User: The target is the bacterial endoribonuclease HigB: MAFAKIKHRGLKEVFIKGRSSRIGYQYQANATRILDFLDVIHELEDCNGYRDFHSLKGNRKGQYAMSVSGNYRIVFTYRDGDVTIEDFADYH

The starting design is a nanobody: QLQLVESGGGLVQAGGSLRLSCTASGSGDGMGWFRQGPGKEREFVAYISLRSGQLYYADSVKGRFTISRDNAKNTLYLQMNSLKSEDTAVYYCAADLYSRGRTMVWGKGTRVTVSS

A model of the two together, with the target as the first chain:
Amino acid sequence: MAFAKIKHRGLKEVFIKGRSSRIGYQYQANATRILDFLDVIHELEDCNGYRDFHSLKGNRKGQYAMSVSGNYRIVFTYRDGDVTIEDFADYH
Amino acid sequence: QLQLVESGGGLVQAGGSLRLSCTASGSGDGMGWFRQGPGKEREFVAYISLRSGQLYYADSVKGRFTISRDNAKNTLYLQMNSLKSEDTAVYYCAADLYSRGRTMVWGKGTRVTVSS
Repeated sequence: MAFAKIKHRGLKEVFIKGRSSRIGYQYQANATRILDFLDVIHELEDCNGYRDFHSLKGNRKGQYAMSVSGNYRIVFTYRDGDVTIEDFADYH
Repeated sequence: QLQLVESGGGLVQAGGSLRLSCTASGSGDGMGWFRQGPGKEREFVAYISLRSGQLYYADSVKGRFTISRDNAKNTLYLQMNSLKSEDTAVYYCAADLYSRGRTMVWGKGTRVTVSS
């Protein structure tokens, strides 16, 4: 699966370079693994059971999340086999 | 055409172990295991990227299941230890193809039943 876009600069740097000063270093290893996983999967259903994958509600309806660490999430959308990384967010 | 044949499923008591095998007739970008329990959606279990060698595990099986591959035999393994009743499912081997990154080839599945 190819990323259509990575909208968060820190996550883009982590995906391309493996590190970023824009992401707390305690989160970077888990963020890297999530981005690598999303890059290799084929269907949204393939995410079931991995890192608390779930759909979001409210103002993020139509978006999905995976747990990085603590309350931090990678937020993404899925369309026709392509993933867009929307945000790296502290989500309560 | 890529074909996947699973084996090793069966009935086992809780706390026990099973080893699943999946023999492939070819190769792709990666291989993995998925499962579908009674009345549940199919869920991810474990995956290995053949490009990077990176391993991925579902949260519920981490520390208990180990995915591995014998490249010479084109055989994927899933070692399942400390089995729980929640692990009862049909286990499917899957492989992705080089030609289109959005297509997986699936085996017919092998049933694992964990009795308490």

How does it sit on the target?

Model: Largely through its framework. With residues numbered sequentially along each chain, not by an antibody scheme, binder F44 and Y56 lie against target F37 and Y50, and binder Y47 meets target V40. Binder R42 forms salt bridges with target E43 and E45, binder F34 rests on target D46, and binder D59 hydrogen-bonds to the backbone of target G49, R51 and D52. The binder's CDR3 loop gathers around target H42. All the structures are modelled, and every effect on binding comes from a computed assessment of the interface rather than a measurement.

User: What does the first round, Y56R with T103H, do?

Model: It scores far below the start. Binder Y56, at the end of CDR2, covers target D36, F37 and Y50, while T103 in CDR3 only grazes target H42. The variant has no reliable placement. A charged arginine may suit the aromatic patch poorly, but the two substitutions cannot be judged separately.

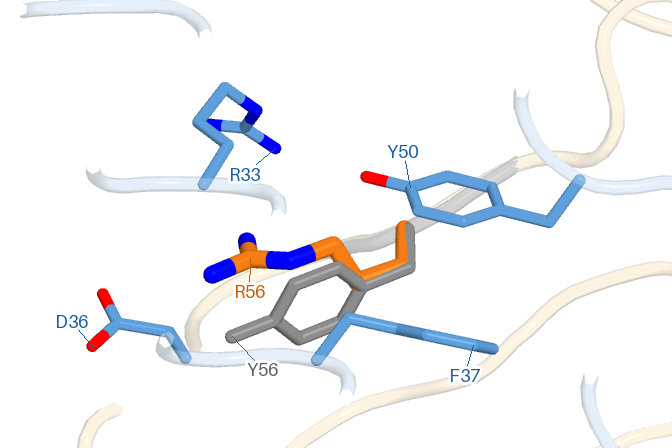
Y56R laid onto the earlier pose near target R33, D36, F37 and Y50, with the old side chain gray, the new one orange and target residues blue. Dashes in these pictures mark polar contacts in a single prediction; the discussion ignores those that don't recur across predictions.

User: What about M104L, in CDR3?

Model: It ranks about level with the start, so methionine stays. Both side chains rest against target H42, which suggests that either nonpolar shape can supply this contact.

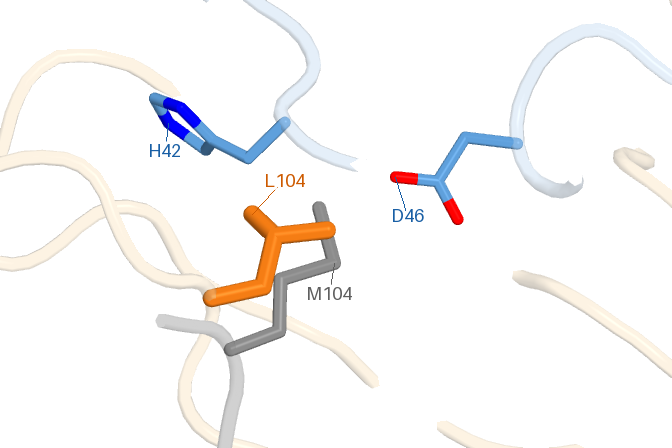
M104L beside target H42 and D46.

User: And L55P together with T103Y?

Model: The pair is predicted to bind more weakly than the start. Binder L55 has no consistent target contact and T103 only brushes target H42, and the variant's pose is uncertain. Proline could strain the CDR2 backbone, or tyrosine could crowd CDR3.

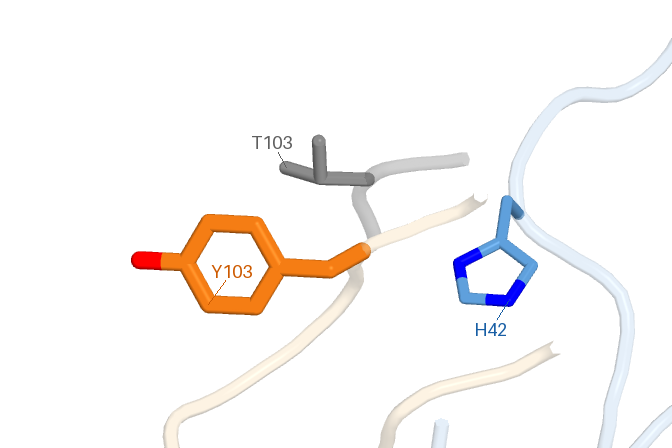
T103Y next to target H42.

User: How do D96K and R102Q fare?

Model: They rank lower than the start. Binder D96 lies against target H42 and hydrogen-bonds to it, and binder R102 adds a backbone hydrogen bond to the same histidine. No dependable pose shows what replaces these contacts. Reversing one charge and removing another may disturb how CDR3 holds the histidine.

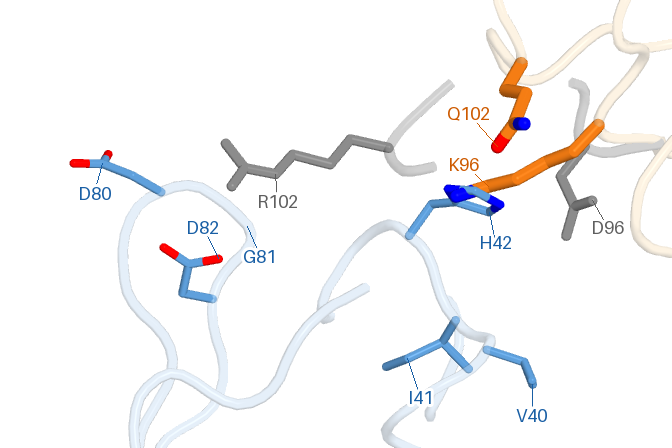
D96K and R102Q laid onto the earlier pose, near target V40 to H42 and D80 to D82.

User: What happens with D96N and R100K?

Model: This variant scores below the start. Binder R100 has no lasting target contact, whereas D96 bonds to target H42, so losing the acid is a plausible cause. Neither substitution is isolated, though, and the new contacts cannot be assigned with confidence.

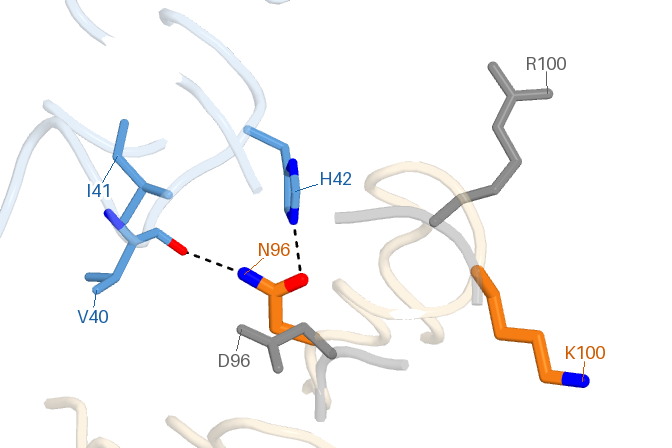
D96N and R100K with target V40, I41 and H42.

User: And L55A alone?

Model: It is predicted to destabilize the complex relative to the start. The contacts do not explain why, since the leucine has no steady partner on the target and the variant has no settled pose. A larger side chain might support the binder's own local structure.

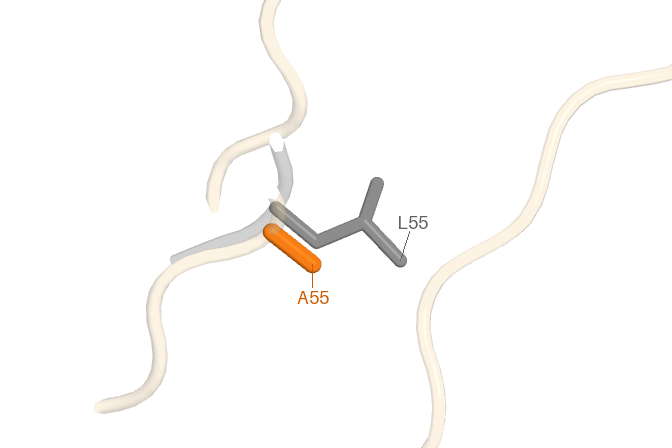
L55A, with no target residue close enough to draw.

User: What does a round with Y56P and G101L give?

Model: A design that ranks lower than the start. Proline removes the ring that covers target D36, F37 and Y50. Binder G101 makes no regular target contact, but glycine may allow a turn that leucine resists. With the pose unresolved, either could matter.

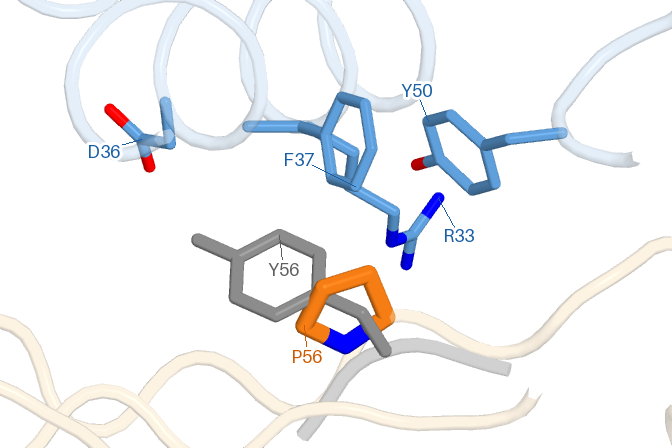
Y56P near target R33, D36, F37 and Y50.

User: How about L55I?

Model: It scores about the same as the start and is not kept. Binder I55 makes a backbone hydrogen bond to target R33 where leucine has no stable contact, but this brings no evident advantage here.

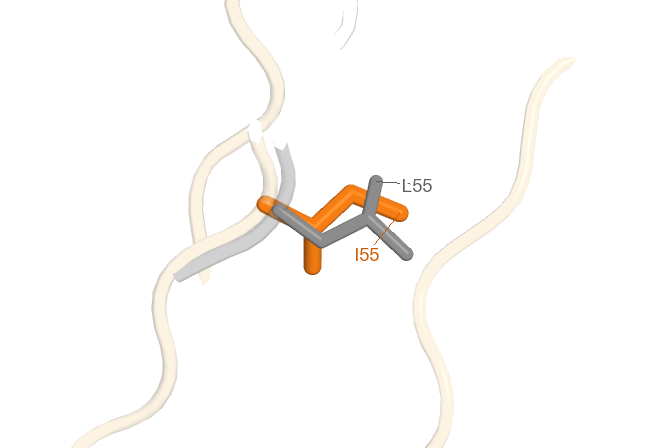
L55I, with no target residue within drawing range.

User: And R102I by itself?

Model: It is predicted to bind more weakly than the start. Binder R102 has a backbone hydrogen bond to target H42, and the variant cannot be placed reliably. Isoleucine has the same backbone groups, so the cost may lie in losing a long, charged side chain or in reshaping the loop.

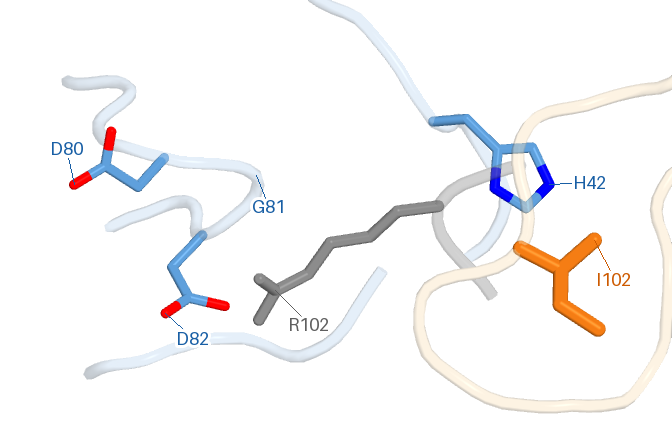
R102I laid onto the earlier pose, near target H42, D80, G81 and D82.

User: What comes of Y56F with T103Q?

Model: It scores above the start and becomes the best design so far, carrying both substitutions forward. Binder F56 keeps the contacts with target D36, F37 and Y50 and adds target R33, while binder Q54 now meets target D36 and hydrogen-bonds to it. Binder Q103, like threonine, only skims target H42. Dropping the hydroxyl may let CDR2 settle against the target helix, though the gain belongs to the pair.

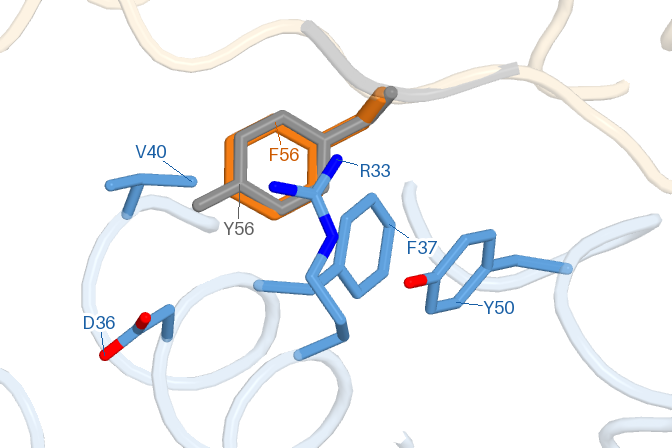
Y56F among target R33, D36, F37, V40 and Y50.

User: From there, what do F56L and R102S do?

Model: They are predicted to destabilize the complex greatly. Binder L56 still reaches target R33, F37 and Y50, but both it and binder Q54 lose target D36, which bonds to binder S49 instead. Binder S102 keeps the backbone bond to target H42 but lacks two links that arginine makes in the best design so far: a salt bridge to target D82 and a hydrogen bond to the backbone of target G81. Binder R42 also loses its salt bridge to target E45. Either substitution could contribute.

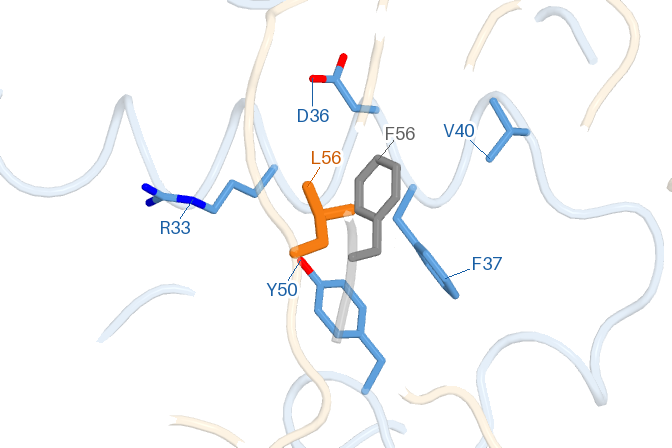
F56L among target R33, D36, F37, V40 and Y50.

User: What about Q54Y, in CDR2?

Model: It ranks lower than the best design so far. Tyrosine leans on target R33 and D36 but gives up glutamine's hydrogen bond to D36. That acid appears better served by a flexible amide than by a bulky ring.

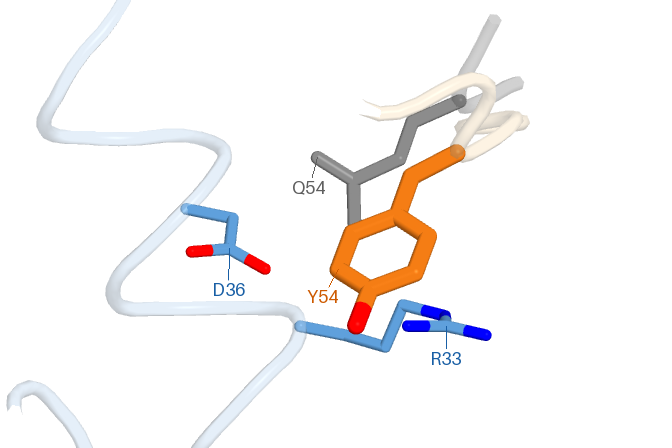
Q54Y beside target R33 and D36.

User: And L55I on this background?

Model: Here it is predicted to bind more tightly, and it joins the best design so far. Leucine and isoleucine now both make the backbone hydrogen bond to target R33, so the contacts do not account for the gain. Isoleucine branches close to the backbone and may steady the strand. Its neutral result on the starting design suggests that the benefit depends on context.

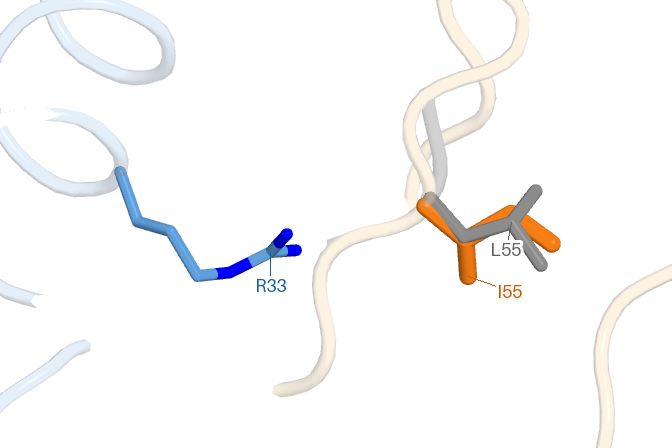
L55I next to target R33.

User: How does D96M fare?

Model: It scores far below the best design so far. Methionine touches target I41 and H42 but loses aspartate's hydrogen bond to the histidine, and binder F56 loses contact with target Y50. A longer, nonpolar side chain here may shift the binder enough to loosen another part of the interface.

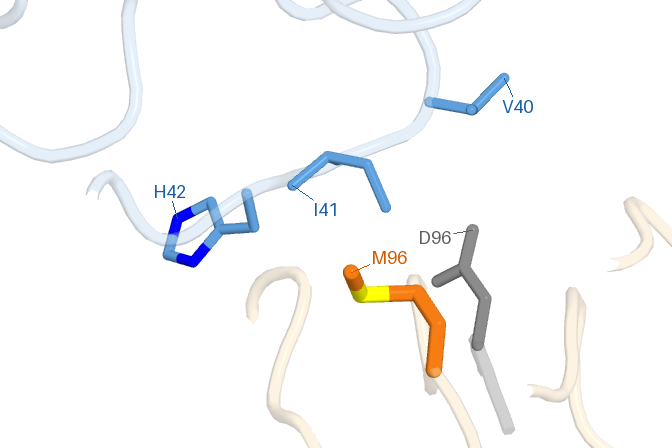
D96M near target V40, I41 and H42.

User: What does I55A do?

Model: It is predicted to bind far more weakly than the best design so far. The backbone hydrogen bond to target R33 survives, leaving the drop unexplained by contacts. As with L55A, alanine may be too small to support this stretch of the binder.

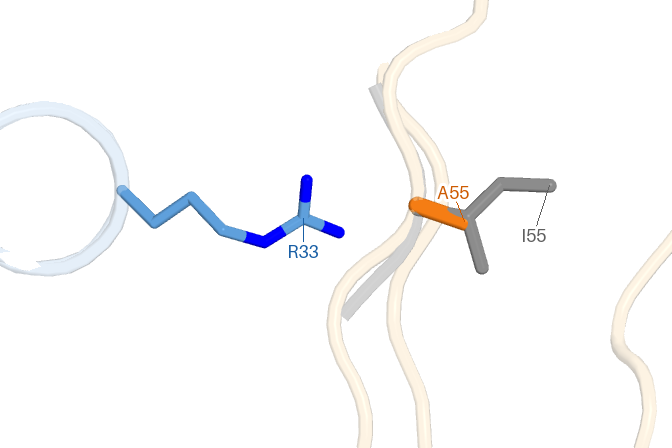
I55A beside target R33.

User: And a round with M104R?

Model: It ranks far higher and becomes the best design so far. Arginine keeps the contact with target H42 and adds a salt bridge to target D46. Binder R102 gains a hydrogen bond to the backbone of target V40, while binder D96 lets go of target H42 and binder R42 loses a salt bridge to target D46. Arginine probably outweighs those losses by combining a long stem for packing with a charged tip, which methionine and leucine lack.

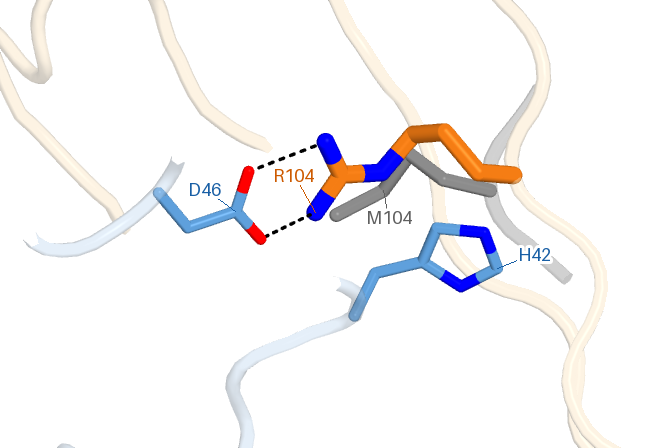
M104R with target H42 and D46.

User: What about I55P?

Model: Compared with the best design so far, it is predicted to destabilize the complex. The backbone bond to target R33 remains, but binder F56 no longer touches that residue. Binder R102 trades the backbone of target V40 for that of G81, and binder R42 regains its bridge to target D46. Proline's constrained backbone may nudge the neighboring ring out of position.

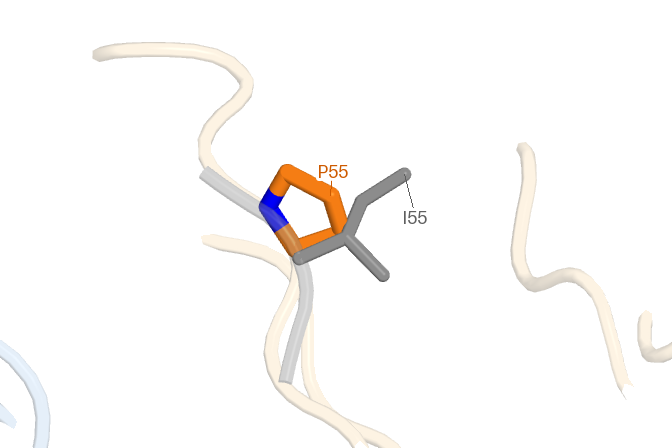
I55P, with no target residue near enough to show.

User: Which design is best overall?

Model: The one carrying L55I, Y56F, T103Q and M104R, which scores far above the start and has a confidently predicted interface: QLQLVESGGGLVQAGGSLRLSCTASGSGDGMGWFRQGPGKEREFVAYISLRSGQIFYADSVKGRFTISRDNAKNTLYLQMNSLKSEDTAVYYCAADLYSRGRQRVWGKGTRVTVSS

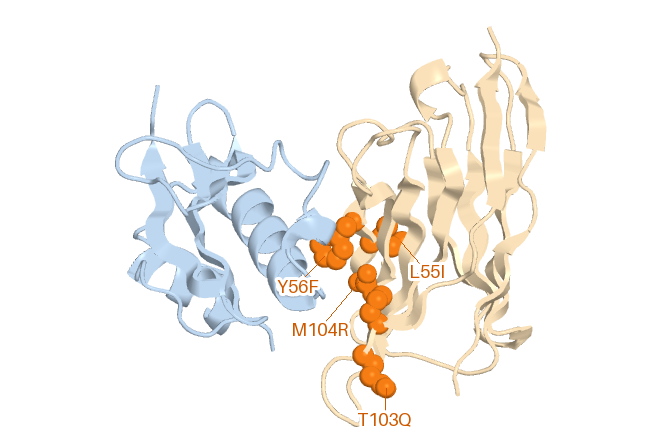
The final complex, with the target pale blue, the binder pale orange and the side chains that differ from the start as orange spheres.

User: What does this target want from a binder?

Model: The predictions favor aromatic packing beside complementary charge. Binder F44 and F56 cover target F37 and Y50, while binder R42 pairs with target E43 and E45, and binder R104 lies on target H42 and pairs with D46. Along the target helix, they favor binder Q54 as a hydrogen-bond partner for D36 and isoleucine at binder position 55, possibly for structural support. Binder R102 and D59 hold the target's backbone. The roles of binder R42, F44 and D59 rest on modelled contacts alone, and Q103 has no separately established benefit.

The predictions disfavor alanine or proline at binder position 55, tyrosine at 54, isoleucine at 102 and methionine at 96. Aspartate remains the safer choice at 96, although its contact with target H42 is absent from the final model. An aromatic ring is likewise safer at 56, since every variant without one ranks lower, though each also carries a second substitution.